Mutations in a minibinder directed against an IS110 family transposase

The target was an IS110 family transposase from Escherichia, possibly a single domain of it: MSDSVTVGIDVSKLTLDVHVSPAQLRQTLSNSDAGFAELKTLLSMQQVSLVLLESTGGDEDAVVCFLQSLGYDVSVINPRQARDFARSMGRLAKTDRIDAELLAQRASVIDSRPDRTRFVKKLPMTDVVNWPAWSPVAVRL

The starting binder had 63 residues in two helices: SDEEVEEELERIEDLARRIYRRYLRLERKYKDNPKELRRIYRIFGYIWAHIKARYESVEARLQ

The predicted pose of the binder on its target:
């Protein structure tokens, strides 16, 4: 028996309205780095199987990136899809299966292209991990 | 194994590139709004700190 929860987040420009089910935890956090830190703490206390967000015209992009950076599975849907998707919450494990189907499909295409330079020598990801030199501002240059 | 570590590093790199593309879209969207740009820079700086920590932690296993 899984003790896992699903998490819904309604995002606006300034706030994150967080709802944890079935635990029925509700919390409003700021849509900022401070709120993200609080969100990390809140979710770390749970066994989260999926985070669902309703789209808000792009205001959700940052928190989606943040949650993905922590390793959570994140899905972004419109309100109508949210209702249909909530009805199929048991299919969240099937969402993993859907993701597996996509990966298998991509793997079959990728595997048909043998590329021995796949592990090409590259910088040790200094472009990605060398903050602040890799910062969004520095990339402008 | 070293192969598993290298595969994990590749996954983190792919994630970082996806996040970077999303950042670029937000930067373009708010290019004429300095207050929003500063907010985006602060948030993505926080996100990059997490990615950097993950990458360095996994990379250390190759040593």
């Amino acid at each position: 028996m899984s003790d896992s929860v699903t998490v819904g987040i309604d995002v606006s420009k300034l706030t994150l309205d967080v709802h944890v089910s079935p635990a029925q935890l509700r919390q409003t956090l700021s849509n900022s780095d401070a709120g993200f830190a609080e969100l990390k703490t809140l979710l770390s206390m749970q066994q989260v199987s999926l985070v669902l967000l309703e789209s808000t015209g792009g205001d959700e992009d940052a928190v989606v990136c943040f949650l993905q950076s922590l390793g959570y599975d994140v899905s972004v849907i419109n309100p109508r899809q949210a209702r249909d998707f909530a009805r199929s919450m048991g299919r969240l494990a099937k969402t993993d299966r859907i993701d597996a189907e996509l990966l298998a499909q991509r793997a079959s295409v990728i595997d048909s292209r043998p590329d021995r330079t796949r592990f090409v020598k590259k910088l040790p990801m200094t472009d990605v991990v060398n903050w602040p030199a890799w910062s969004p501002v520095a990339v402008r240059l | 194994s070293d192969e598993e570590v290298e595969e994990e590093l590749e996954r983190i790199e792919d994630l970082a590139r996806r996040i970077y593309r999303r950042y670029l879209r937000l930067e373009r969207k708010y290019k004429d709004n300095p207050k929003e740009l500063r907010r985006i820079y602060r948030i993505f700086g926080y996100i990059w700190a997490h990615i950097k920590a993950r990458y360095e932690s996994v990379e250390a296993r190759l040593q």

The site combined a largely nonpolar helical surface of the target (Phe36, Ala62, Cys65, Phe66, Leu70) with a stretch containing Met125, Val128, Trp131 and Trp134. Polar target residues, including Asn31, Asp33, Lys40, Asp61 and Ser69, lay around these patches. Every structure and binding outcome described here was computed, and none was measured. Each mutant was compared with the parent sequence, meaning the best design up to that point.

1. With R39K, the binder was predicted to hold the target about as firmly as before. Arg39, in the second helix, had formed a hydrogen bond to the backbone of target Asn31, and lysine did the same. A long, flexible donor evidently sufficed, with no need for the guanidinium group. The parent sequence was kept.

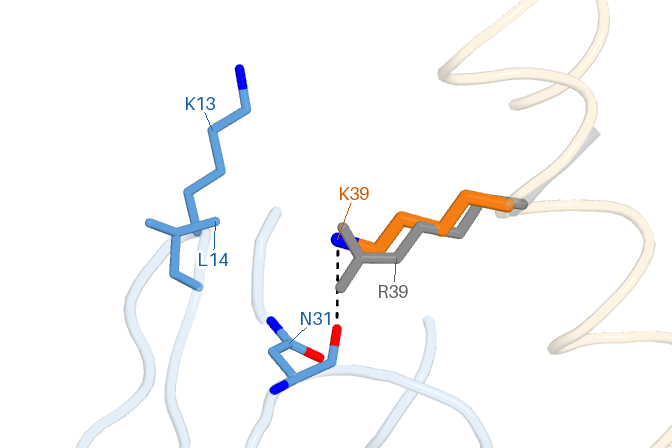
R39K beside target Lys13, Leu14 and Asn31, with the old side chain gray, the new one orange and target residues blue. Only one of the repeated predictions is pictured each time, with dashes for its possible hydrogen bonds; the text follows the consensus of the predictions, so the two can differ.

2. In the calculations, I51L/Y55I appeared neutral for binding and was not adopted. In the second helix, Leu51 lay against target Ser69 as isoleucine had, whereas Ile55 lost the tyrosine's contact with target Met125. Binder Ile19 gained target Trp131, while binder Leu26 and Lys29 let go of target Asp61 and Gly57. These contacts may have been minor, or the changes may have offset one another.

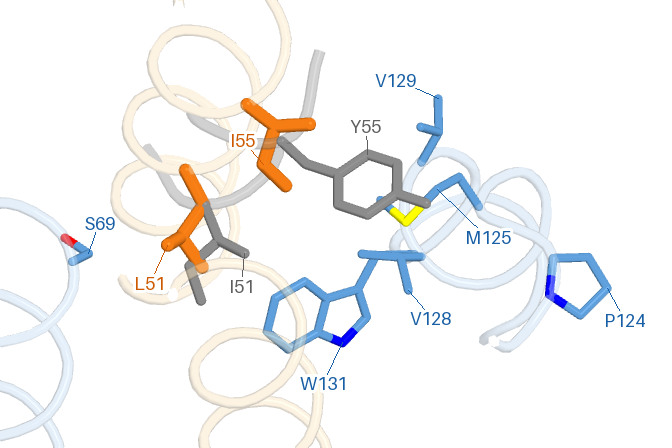
I51L/Y55I with target Ser69, Met125, Val128 and Trp131.

3. If I51P were made, binding would be expected to suffer severely. Ile51 had rested on target Ser69, but the mutant could not be placed reliably on the target and was discarded. Proline lacks the amide hydrogen that a helix requires, so a distorted second helix was the likely cause.

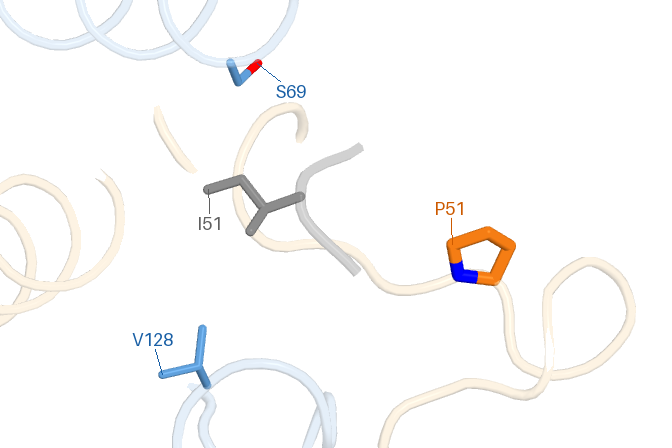
I51P laid onto the earlier design's pose, near target Ser69 and Val128.

4. With I43Q/W48R, the binder ranked far above the parent sequence in predicted binding. Gln43 retained the isoleucine's packing against target Ser32, Phe36 and Ala62 and added hydrogen bonds to target Asn31, including its backbone. Glutamine plausibly suited this boundary by combining a nonpolar stem with a polar tip. Arg48, further along the second helix, gave up target Val128 but stayed against Trp131 and Trp134, whose rings can interact favorably with a cation. Binder Ile47 also reached target Phe36. Neither mutation could be credited alone, and both were carried forward.

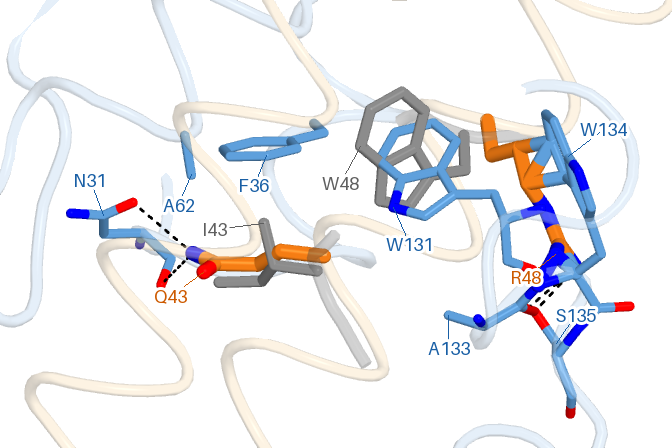
I43Q/W48R with target Asn31, Phe36, Ala62, Trp131 and Trp134.

5. Y46W appeared to impair modelled binding greatly and was rejected. Tyr46, midway along the second helix, had fitted against target Asp33, Phe36, Ala37 and Phe66. With tryptophan, no convincing complex emerged, suggesting that the larger indole did not fit between these target helices.

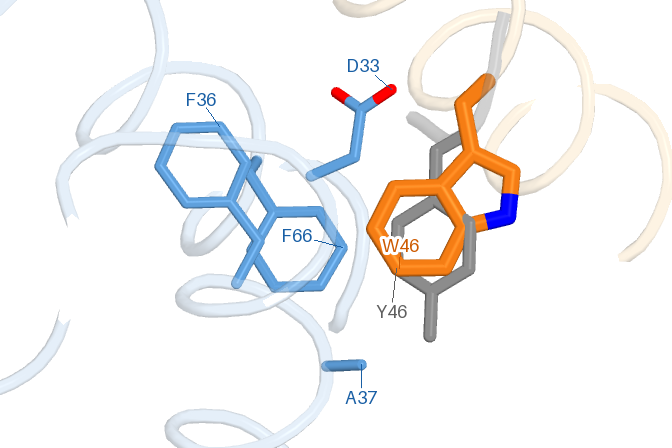
Y46W among target Asp33, Phe36, Ala37 and Phe66.

6. Y46L probably left the binder holding the target more tightly, according to the prediction. Of the tyrosine's partners, leucine kept only target Phe66, and binder Ile47 lost target Phe36. On the first helix, however, Ile19 and Tyr20 gained contact with target Trp134. A smaller hydrophobic group may have let the binder settle more comfortably across the site. This mutant became the parent sequence.

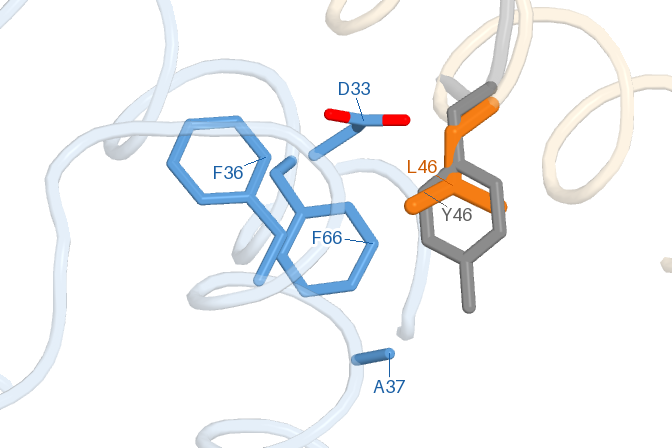
Y46L with target Asp33, Phe36, Ala37 and Phe66.

7. With L46A, the binder was computed to hold the target far less firmly. Alanine made no lasting contact where leucine had touched target Phe66, and the hydrogen bond from binder His50 to target Lys40 disappeared. Position 46 thus seemed to have a size optimum, with tryptophan too large, alanine too small, and tyrosine workable but inferior to leucine. Leu46 stayed.

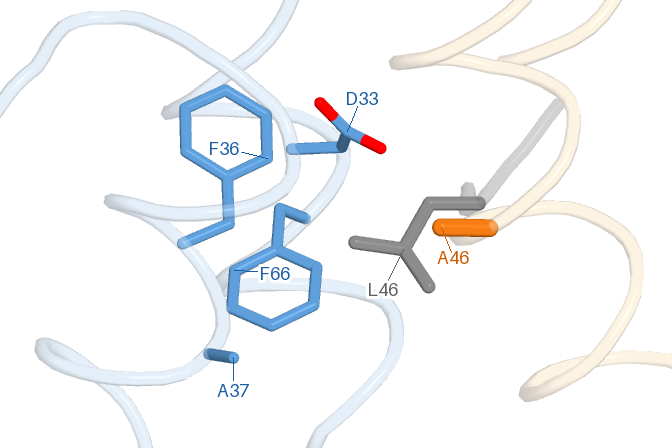
L46A with target Asp33, Phe36, Ala37 and Phe66.

8. The modelling suggested that E36A was neutral for binding. It removed a salt bridge between Glu36, near the start of the second helix, and target Lys13, and binder Arg39 lost its hydrogen bond to target Asn31. Such peripheral polar contacts compete with water and may have contributed little. The mutation was not retained.

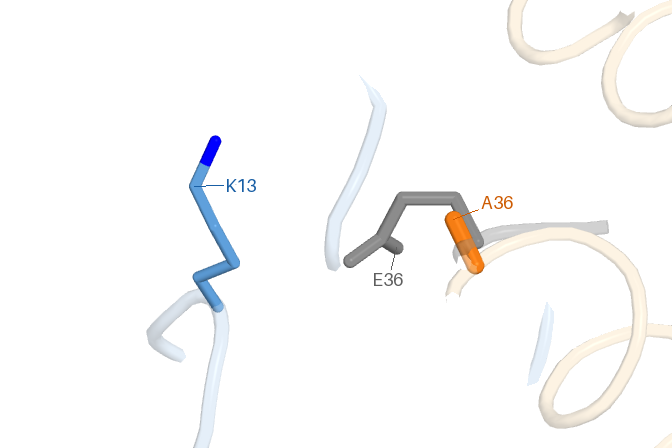
E36A opposite target Lys13.

9. Were R39Y introduced, binding would be expected to be badly compromised. The arginine had reached the backbone of target Asn31, whereas the tyrosine mutant had no dependable binding geometry and was dropped. Since that hydrogen bond had been lost harmlessly in E36A, the bulk of a rigid ring or the missing positive charge seemed the likelier explanation.

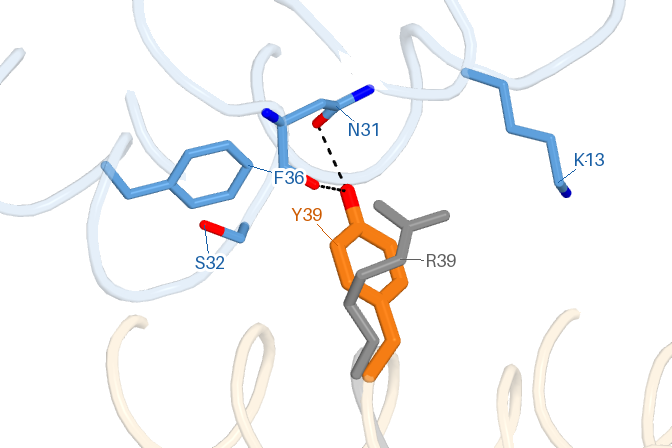
R39Y near target Lys13, Asn31, Ser32 and Phe36.

10. With H50N, the binder ranked above the parent sequence in computed binding. His50, in the second helix, had hydrogen-bonded to target Lys40 and touched Phe66 and Leu70. Asparagine kept Leu70 but bonded to target Ser69 instead, perhaps because its compact amide matched the serine well. Binder Arg22 gained contact with target Asp61, while binder Ile47 lost Ala62. H50N was carried forward.

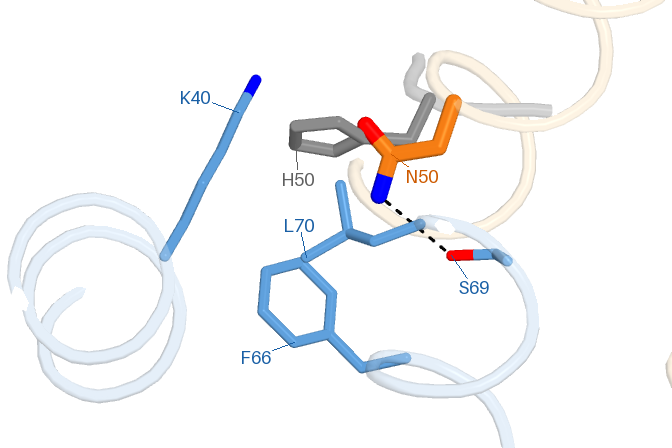
H50N with target Lys40, Phe66, Ser69 and Leu70.

11. L24E/I51L appeared to weaken predicted binding sharply and was rejected. Leu24, in the first helix, had made no persistent target contact, and glutamate only grazed target Trp134. Leu51 still met target Ser69. The binder shifted, however: its Tyr41 and Ile47 gained target Trp134 and Ser69, respectively, while its Arg42 left target Asp33 and its Gln43 lost the hydrogen bonds to target Asn31. The earlier tolerance of Leu51 cast suspicion on the new negative charge, but that mutant had a different background, so the cause remained uncertain.

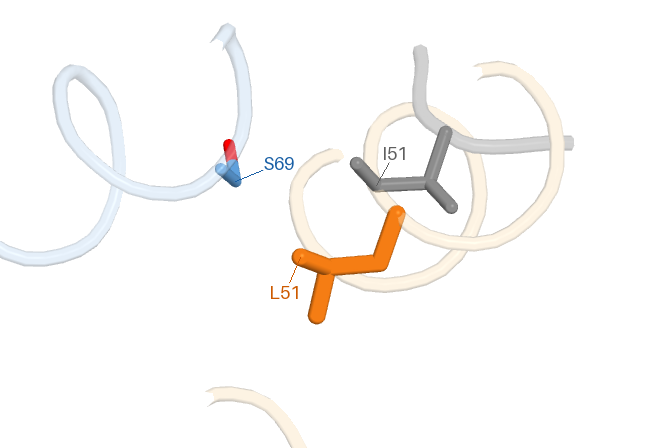
The I51L mutation beside target Ser69.

12. By prediction, I19S/I47Y probably left the binder attached far less tightly. Ile19 of the first helix and Ile47 of the second had both packed against target Cys65, with Ile47 also touching Phe66. The mutant yielded no trustworthy complex and was set aside. Serine could have stripped away nonpolar surface, and tyrosine could have crowded the target helix, but their effects could not be separated.

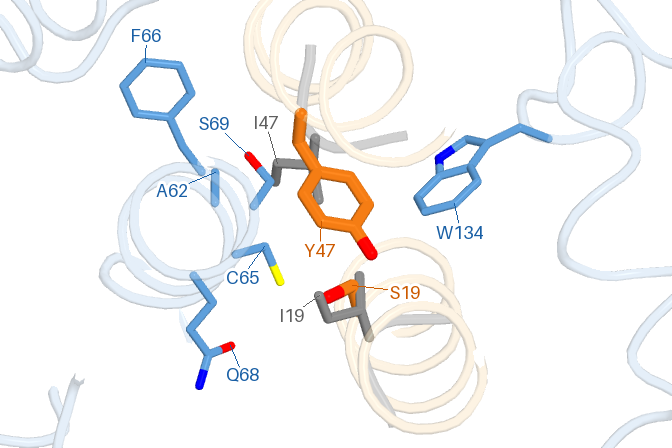
I19S/I47Y with target Ala62, Cys65, Phe66 and Trp134.

13. With R17A, the binder was expected to hold the target about equally well. Arg17, in the first helix, had lain against the similarly charged target Lys122. Alanine touched target Leu123 instead, binder Ala16 gained target Val128, and binder Arg22 lost target Asp61. Removing the apparent repulsion brought no net benefit, so the parent sequence stood.

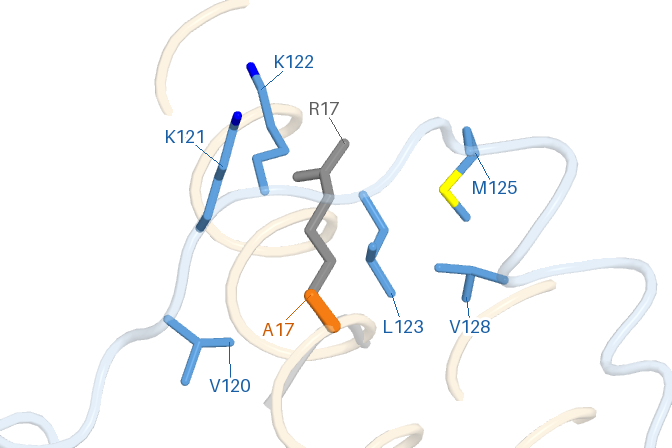
R17A with target Lys122, Leu123, Met125 and Val128.

14. In the calculations, Y20G appeared to make little difference to binding. Tyr20, in the first helix, had covered target Leu123, Val128 and Trp134, while glycine merely brushed target Val129. The binder moved, and its Arg54 lost a hydrogen bond to the backbone of target Ser69. The contacts did not explain why these losses were tolerated. The mutation was not taken up.

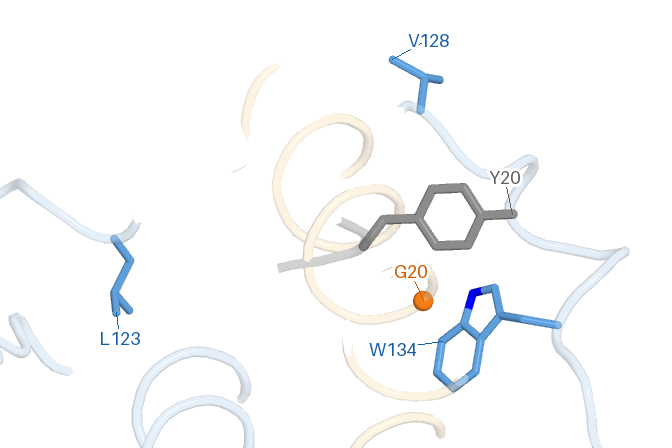
Y20G with target Leu123, Val128 and Trp134.

15. If D32G were made, binding would be expected to remain much the same. Neither aspartate nor glycine engaged the target from this loop between the binder's helices, which probably accounted for the indifference. Elsewhere, binder Arg42 gained a salt bridge with target Asp33, and binder Arg22 lost target Asp61. Asp32 was kept.

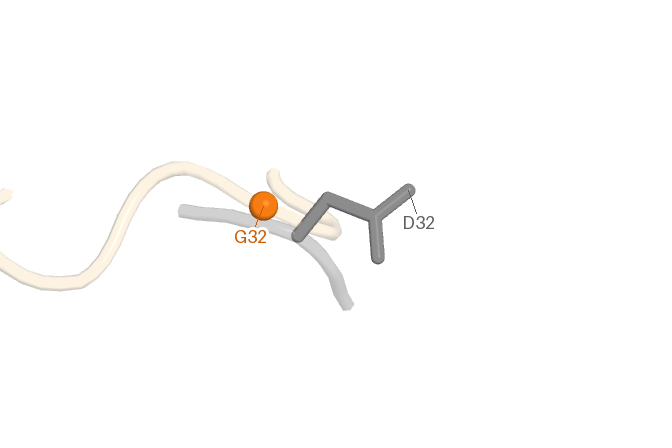
D32G, with no target residue close enough to be drawn.

16. With E27R, the binder ranked alongside the parent sequence in predicted binding. Glu27, late in the first helix, had scarcely reached target Pro136, whereas arginine donated a hydrogen bond to the backbone of target Ala133. Binder Tyr41 and Phe44 gained target Trp134, and Tyr41 also met Ser135. The added contacts on this flank gave no evident advantage, and the mutation was not adopted.

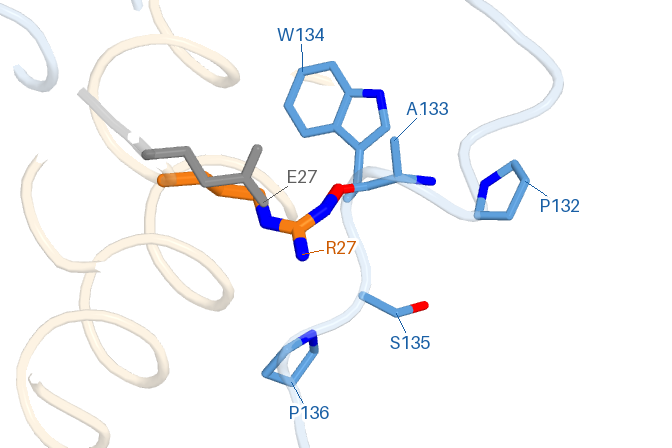
E27R with target Ala133, Trp134, Ser135 and Pro136.

17. I47L appeared to damage computed binding severely and was discarded. Ile47 had sat against target Cys65 and Phe66 at the center of the interface, and its isomer gave no reliable bound arrangement. Because size and hydrophobicity were essentially unchanged, the β-branched shape of isoleucine probably mattered. That reading was also consistent with the result for I19S/I47Y.

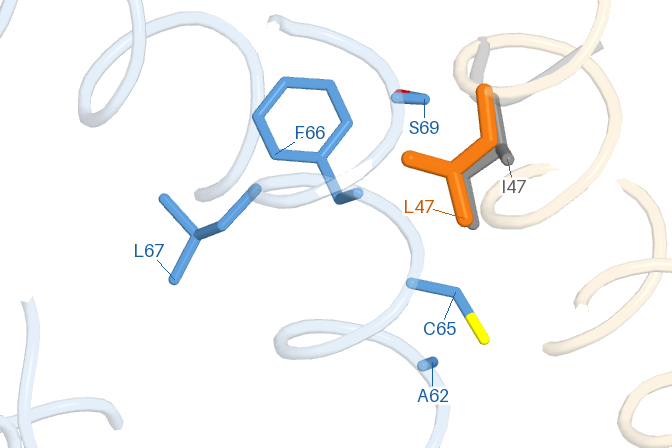
I47L laid onto the earlier design's pose, near target Ala62, Cys65, Phe66 and Ser69.

18. R39K, now made in the current parent sequence, probably left modelled binding about as tight. Lysine preserved the hydrogen bond to the backbone of target Asn31 and added one to that of target Lys13. Binder Gln43 lost its bond to the Asn31 side chain, and binder Arg54 gained target Leu70. The basic residues again seemed interchangeable, and arginine stayed.

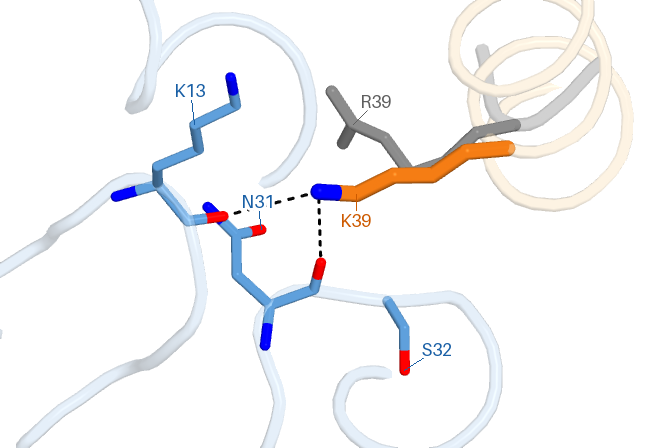
R39K with target Lys13, Asn31 and Ser32.

19. With K52M, the binder was predicted to hold the target about as firmly. Lys52, in the second helix, had no stable target partner. Methionine reached target Val129 as the binder shifted, but this hydrophobic contact at the margin apparently added little. The parent sequence was unchanged.

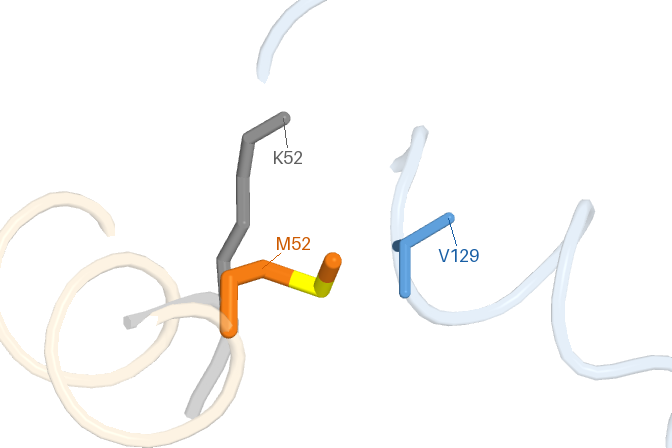
K52M beside target Val129.

The best design carried I43Q/Y46L/W48R/H50N and ranked far above the starting binder in predicted binding, with a confidently modelled interface: SDEEVEEELERIEDLARRIYRRYLRLERKYKDNPKELRRIYRQFGLIRANIKARYESVEARLQ

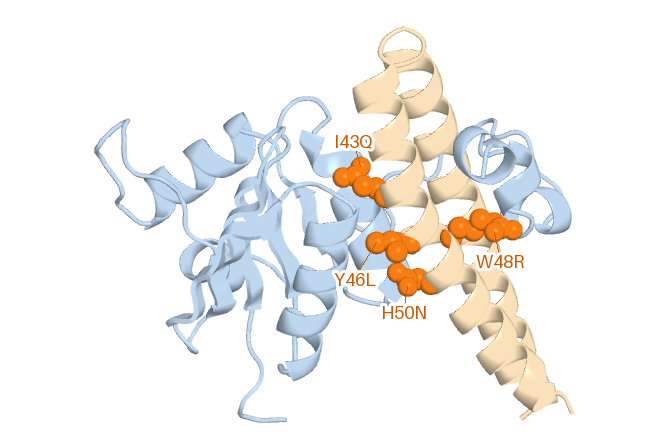
The whole final complex, with the target pale blue, the binder pale orange and side chains that differ from the start as orange spheres.

The predictions favored an interface carried mainly by the binder's second helix, with closely fitted hydrophobic residues at its center. Position 47 called for isoleucine against target Cys65 and Phe66, flanked by binder Ile19 and Phe44, and position 46 for a medium-sized leucine against target Phe66. Around this core, they favored asparagine at 50 to bond with target Ser69 and, as a pair, glutamine at 43 toward target Asn31 and arginine at 48 against target Trp131 and Trp134. Position 39 accepted either arginine or lysine.

They disfavored tryptophan or alanine at 46, leucine at 47, tyrosine at 39 and proline at 51, as well as the combinations L24E/I51L and I19S/I47Y. Mutations at binder positions 17, 20, 27, 32, 36 and 52 barely changed predicted binding, even when contacts were gained or lost. The fit of the central side chains appeared to matter more than additional contacts at the rim.